The target is a resolvase/invertase-type recombinase catalytic domain-containing protein from Cytophagales.

Target sequence: MAQNIAYLRVSTLDQDLEKNKSEILHLANDRNLGQVRFVEEKVSGKVHWRQRKIAGVLEELTSGDAILLSEFSRLGRSMLECMEIISIAVQKGIRVYTVKGAWQLDDTI

Starting binder: SKEEIVKIMKELLEFVKRKGIKNFNPSMYRAMKKYIEKIAKSNDDDDDDLDEEALEFLELVLKIMNDQ

All structures and effects on binding described here were computed, not measured.

The first candidate was D51L+E52Q+L58M+M65L. Binder loop residue D51 lay against target M79. In helix 3, E52 had no lasting contact, L58 met target M83 and I86, and M65 met target V90. With these edits installed, the binder was predicted to be far inferior to its parent sequence, the best design so far. The replacements kept the same partners, so the contacts did not explain the loss.

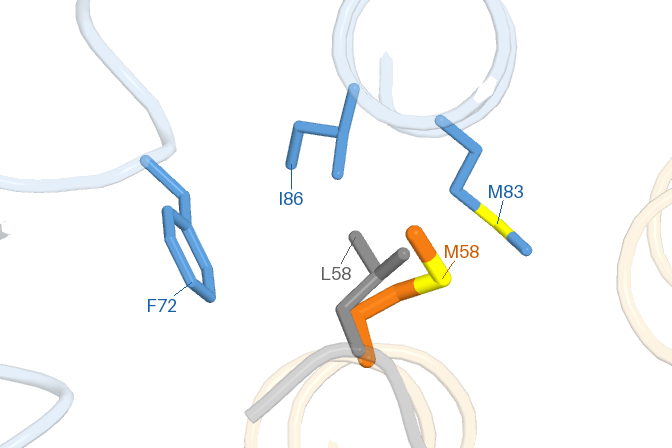
L58M beside target F72, M83 and I86, with the old side chain gray, the new one orange and target residues blue. These views use one predicted model apiece and draw its polar contacts as dashes; the text counts only contacts that most of the models share.

Next, L62T changed a helix 3 leucine resting on target F72 and V96. With it in place, the binder roughly matched the parent sequence in predicted binding, and the edit was not kept. The pose shifted, and threonine added target I86 to those partners, suggesting that a smaller, partly polar residue could fit here.

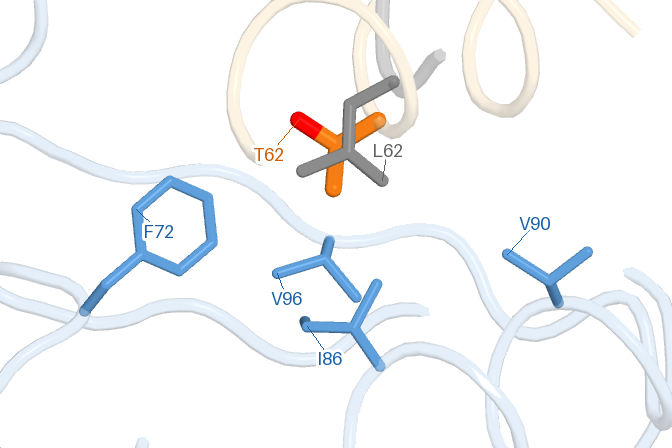
L62T with target F72, I86, V90 and V96.

I8Y+F15I+L55V+L62I spanned helices 1 and 3. I8 had touched target M83 and E84, F15 target V90 and Q91, L55 target F72, and L62 target F72 and V96. In this binder, the combination reduced predicted binding. Y8 added target L80 and I62 kept its partners, but I15 lost target V90 and V55 only grazed the target. Thinner hydrophobic packing may have contributed.

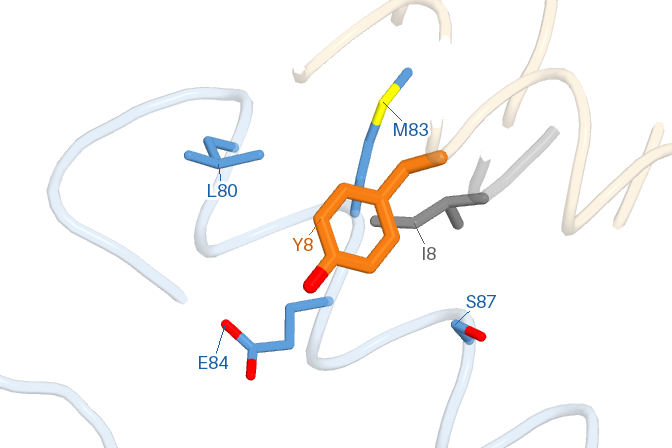
I8Y with target L80, M83, E84 and S87.

A54G removed a helix 3 methyl group that sat against target M79. The candidate was classed as affinity-enhancing in the prediction and became the parent sequence. Glycine only brushed target M79 and M83, but binder I5 gained target M83, and binder L50 gained target S73 and S78. Glycine usually destabilizes a helix, yet here the extra room perhaps let neighboring residues settle closer.

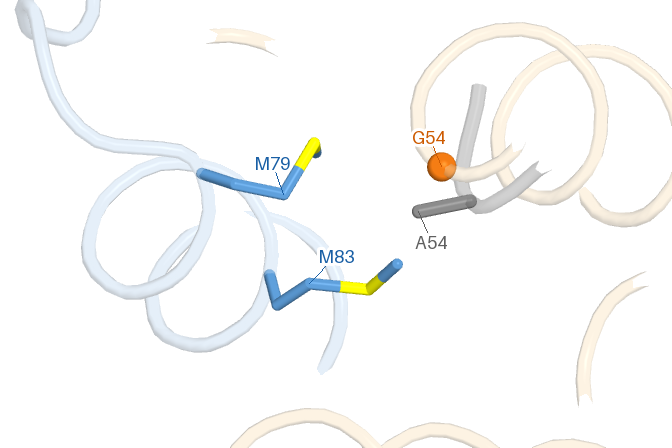
A54G near target M79 and M83.

In I8M+L58E, the original I8 contacted target M83 and E84, while L58 now nestled among target F72, M79, C82, M83 and I86. Put simply, the pair was expected to make the binder stick far less tightly. No reliable binding arrangement emerged. Burying a carboxylate in that hydrophobic patch was a likely cause, although I8M was not tested separately.

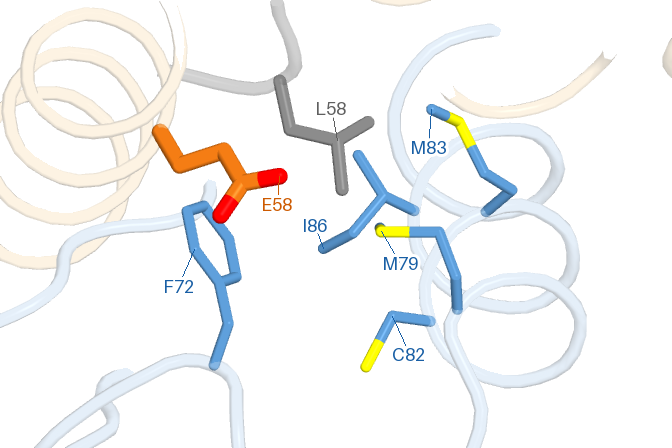
L58E overlaid on the parent's pose, with target F72, M79, C82, M83 and I86.

E56V+L60W altered helix 3, where E56 leaned on target W103 and L60 had no stable partner. Once these edits were installed, the model gave an inferior binder. V56 lost its contact, and the tryptophan merely skimmed target L105 and I109, so the added hydrophobic surface apparently bought little packing.

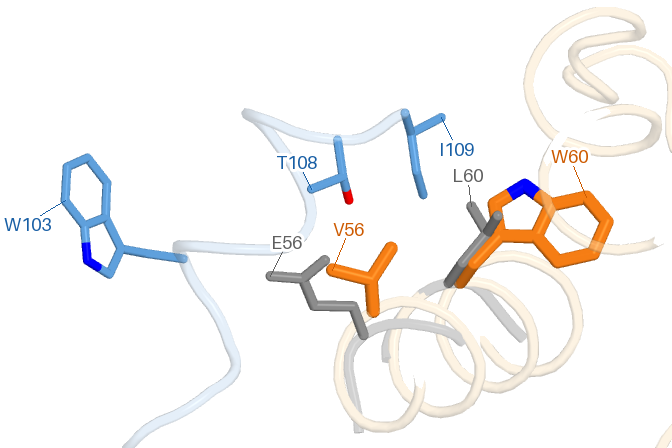
E56V and L60W with target W103, T108 and I109.

M9F+L58M+L60M+L62F followed. M9 had touched target M83, L58 the patch around it, L60 nothing consistently, and L62 target F72 and V96. With all four in place, the binder fell far below the parent sequence in predicted binding. F9 kept target M83 and M60 stayed free, but the pose moved: M58 left its patch for target W103, and F62 traded target V96 for I86 and W103. The bulkier rings may have disturbed the fit.

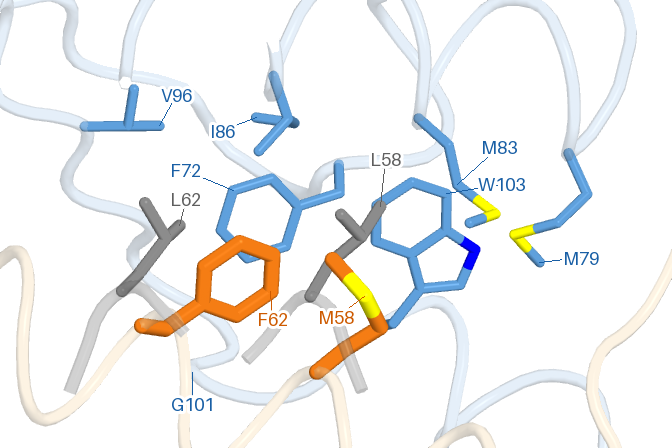
L62F and L58M among target F72, M79, M83, I86, V96, G101 and W103.

D49T+K63D changed a loop aspartate that grazed target R77 and M79 and a helix 3 lysine without a regular partner. Together they weakened predicted binding. T49 only brushed target M79, D63 found no partner, and helix 1 lost contacts with target L80, M83 and Q91. Neither edit had an obvious link to those distant losses.

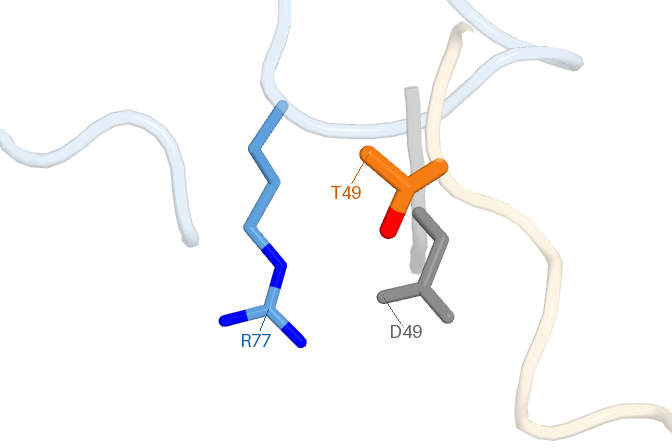
D49T near target R77.

Y35D+L50I+E59K+K63E involved Y35 in helix 2 and K63, both without lasting contacts, L50 against target S73, R77 and S78, and E59 against target F72 and G101. The prediction classed this candidate as strongly affinity-reducing. It had no dependable pose, leaving the responsible edit unclear.

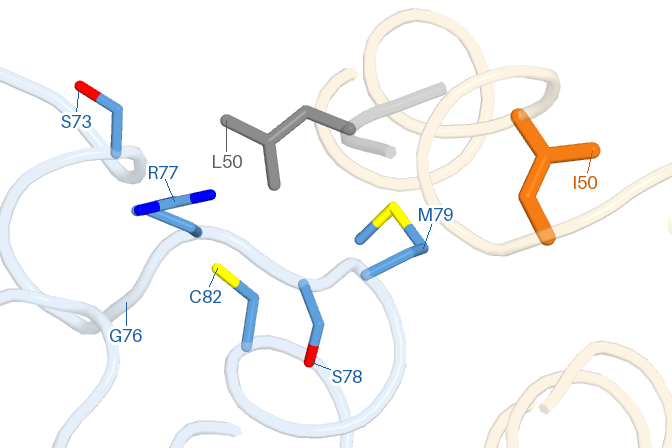
L50I overlaid on the parent's pose, with target S73, G76, R77, S78, M79 and C82.

N66T replaced an asparagine near the end of helix 3 that hydrogen-bonded to the backbone of target V96 and rested on target Y97. In short, the binder was predicted to hold on much less tightly. Threonine kept the Y97 contact but lost the hydrogen bond, probably because its shorter side chain could not reach the target's strand as the amide had.

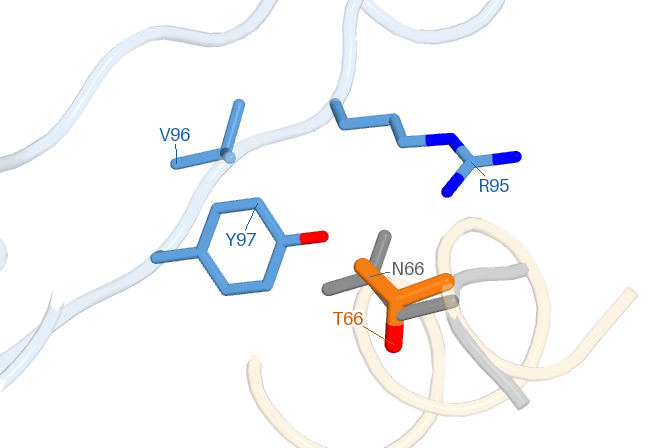
N66T beside target R95, V96 and Y97.

E59P changed the helix 3 glutamate lying against target F72 and G101. With proline installed, the binder proved far inferior in the model. No trustworthy pose was found. Proline lacks a backbone amide hydrogen and probably distorted this central helix.

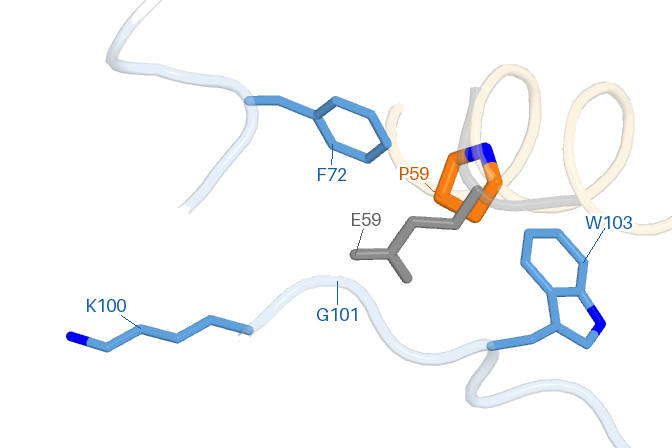
E59P overlaid on the parent's pose, with target F72, K100, G101 and W103.

In I5R+L12W+A31Q+K63H, I5 had contacted target M79, L80 and M83, and L12 target S87 and V90. A31 grazed target I109, and K63 had no partner. With these edits in place, the binder was predicted to underperform the parent sequence badly. Its placement was uncertain, and either a charge at position 5 or a large ring at 12 could have spoiled helix 1 packing.

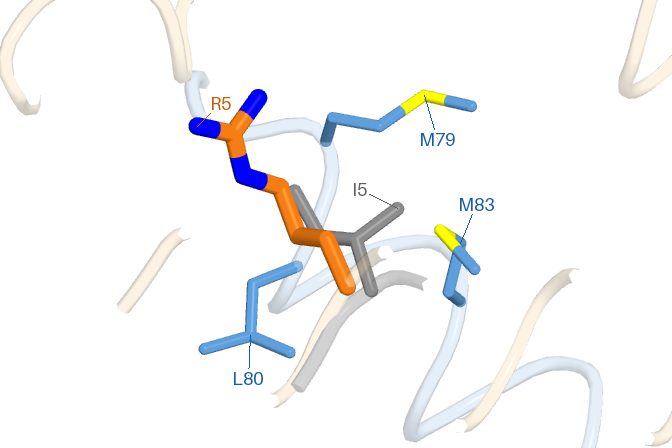
I5R overlaid on the parent's pose, with target M79, L80 and M83.

F15Y+E59L changed F15, against target V90 and Q91, and E59, against target F72 and G101. In this binder, the pair lowered computed affinity. Y15 retained only V90, while L59 met target F72 and L105. Binder residues 4 and 5 also lost contacts, hinting that helix 1 sat less well.

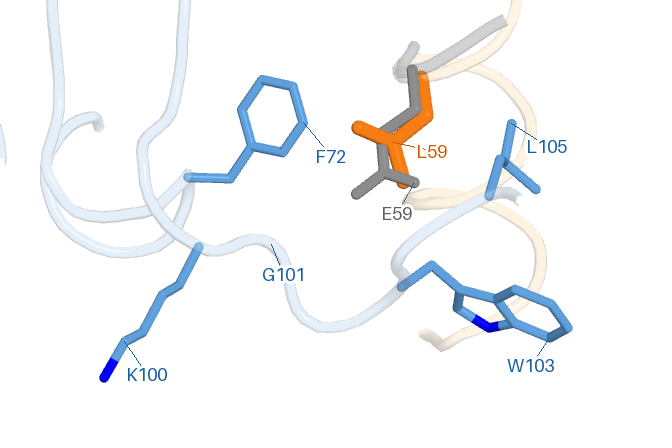
E59L with target F72, K100, G101, W103 and L105.

Y29E+D51N paired a helix 2 tyrosine lacking target contacts with the loop aspartate that now only grazed target M79. The candidate was classed as enhancing predicted affinity and became the parent sequence. Neither new side chain gained a partner, but binder L50 formed a backbone hydrogen bond with target R77 and reached target M79. Removing a charge from the acidic loop may have helped it settle, though Y29E could also have contributed.

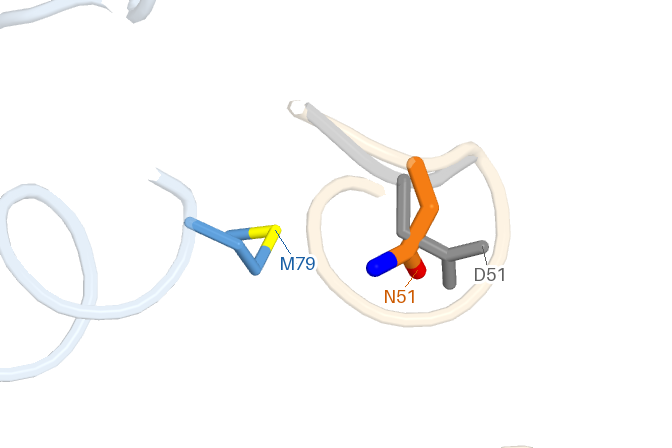
D51N near target M79.

E4K+L55V+E59K+L62T came next. E4 had touched target L80, L55 target F72 and M79, E59 target F72, G101 and L105, and L62 target F72 and V96. Put simply, the set made the binder stick more tightly in the model, and it became the parent sequence. K4 and T62 kept their partners, V55 only skimmed target F72, and K59 lay on target G101 and W103. Helix 2 also engaged target W103, through packing by M28 and a hydrogen bond from Y35, which plausibly explained the gain. L55V and E59K had each appeared in losing combinations, so their value could not be read from those candidates alone.

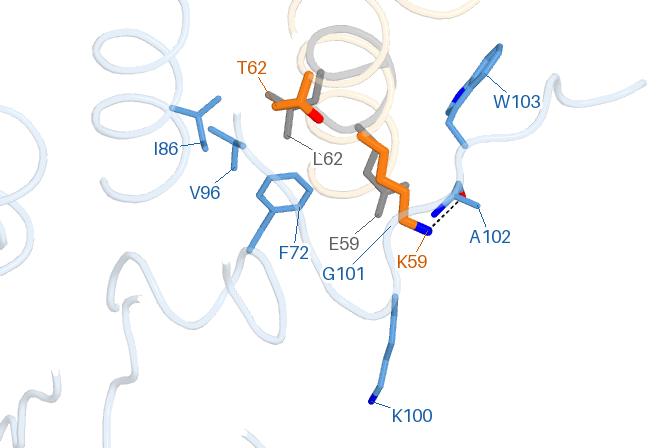
E59K and L62T with target F72, I86, V96, K100, G101, A102 and W103.

R30K changed a helix 2 arginine with no persistent target contact. With lysine installed, the binder was predicted to be equivalent, and the parent sequence stayed. K30 also had no partner, and keeping the charge probably left little to change.

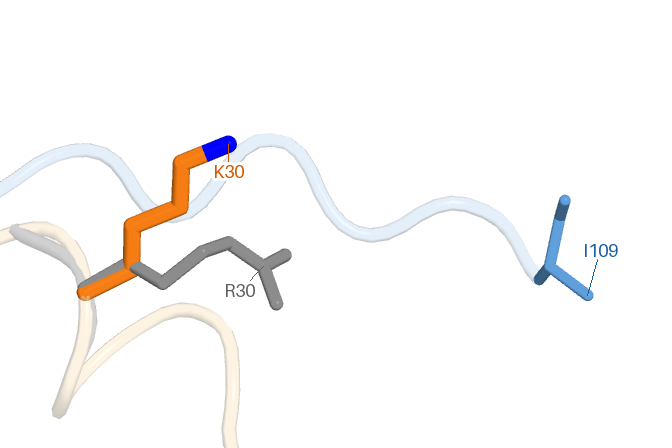
R30K with target I109.

A31R+D49T replaced A31, now against target W103, and D49, which brushed target R77 and M79. With both in place, the binder about equalled the parent sequence in the prediction and was set aside. R31 only grazed target L105, and T49 remained peripheral. Binder Y35 and K59 also lost target W103, suggesting that those contacts were not indispensable.

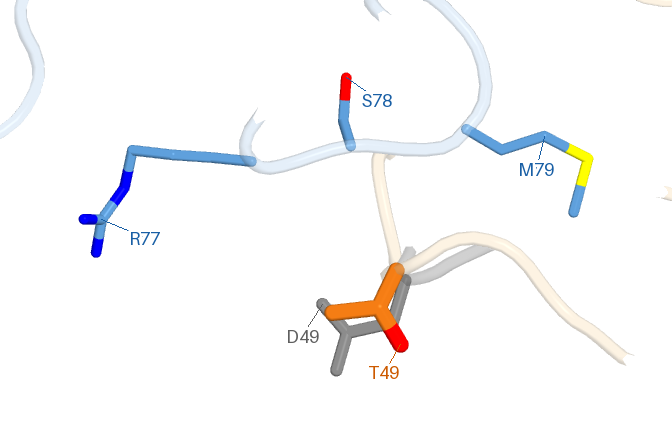
D49T beside target R77, S78 and M79.

M28Q+L58Q changed M28, against target W103, and L58, against target F72, M83 and I86. In this binder, the edits sharply reduced predicted binding. Q28 lost its contact and binder Y35 its hydrogen bond. Q58 kept the same neighbors, but burying a polar amide among them was probably costly.

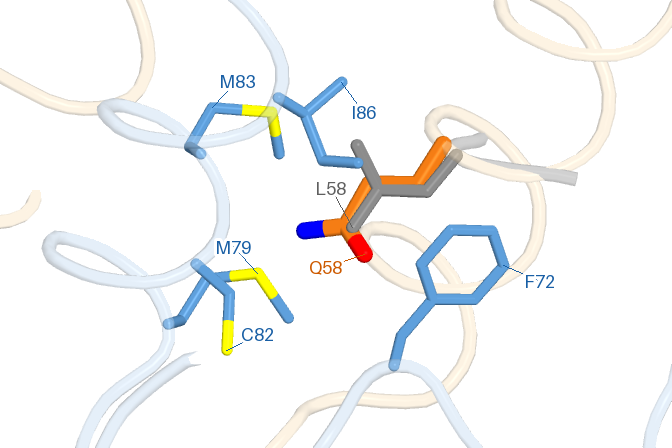
L58Q among target F72, M79, C82, M83 and I86.

In S27K+K34R+D49T+L50I, S27 had touched target L105 and L50 target F72, M79 and C82. K34 grazed target T108 and I109, and D49 target R77 and M79. The candidate was classed as about neutral for predicted affinity and was not kept. K27 retained its partner, R34 met target I109, and I50 moved to target S73 and S78. T49 took over binder D48's backbone hydrogen bond to target M79, so the loop seemingly exchanged comparable contacts.

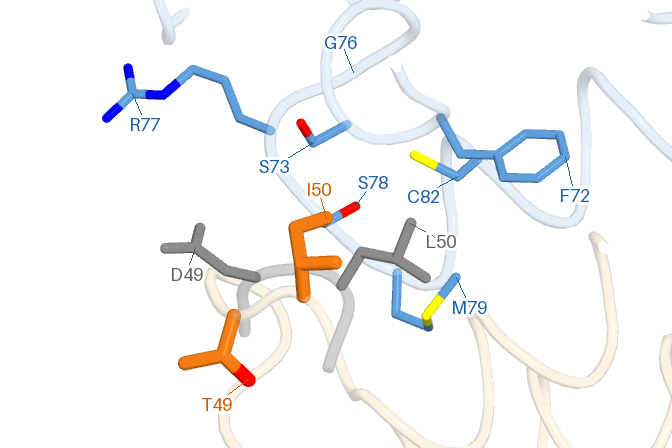
L50I and D49T with target F72, S73, G76, R77, S78, M79 and C82.

The best design overall carried E4K+Y29E+D51N+A54G+L55V+E59K+L62T. It was predicted to bind far better than the starting binder, with a confidently modelled interface.

Final binder: SKEKIVKIMKELLEFVKRKGIKNFNPSMERAMKKYIEKIAKSNDDDDDDLNEEGVEFLKLVTKIMNDQ

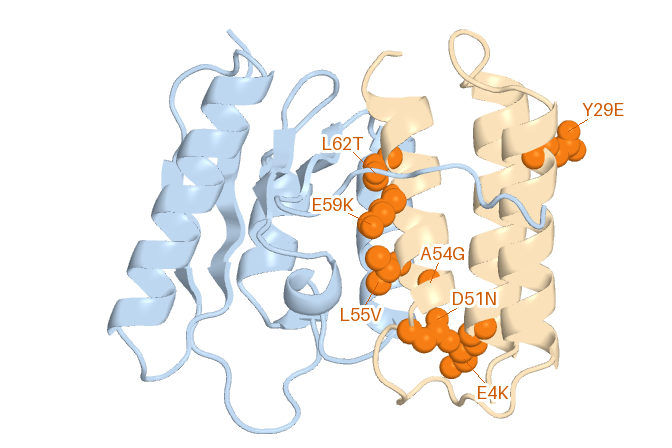
The final complex, with the target pale blue, the binder pale orange and side chains that differ from the start as orange spheres.

The predictions favored hydrophobic binder residues along the target helix from M79 to Q91: I5, I8, M9, L12 and F15 in helix 1, and F57, L58, V61 and M65 in helix 3. Every candidate that replaced L58 fared far worse, though always with other edits present. The clearest single-edit evidence favored glycine at binder position 54 and asparagine at 66, where it bonded to the backbone of target V96. Position 62 accepted leucine or threonine against target F72 and V96. Binder M28, Y35 and K59 around target W103 accompanied a gain, while positions 27, 30, 31, 34, 49 and 50 tolerated change. The predictions argued against proline within helix 3 and, less directly, against polar or charged residues in the hydrophobic patch and bulkier aromatics at closely packed positions.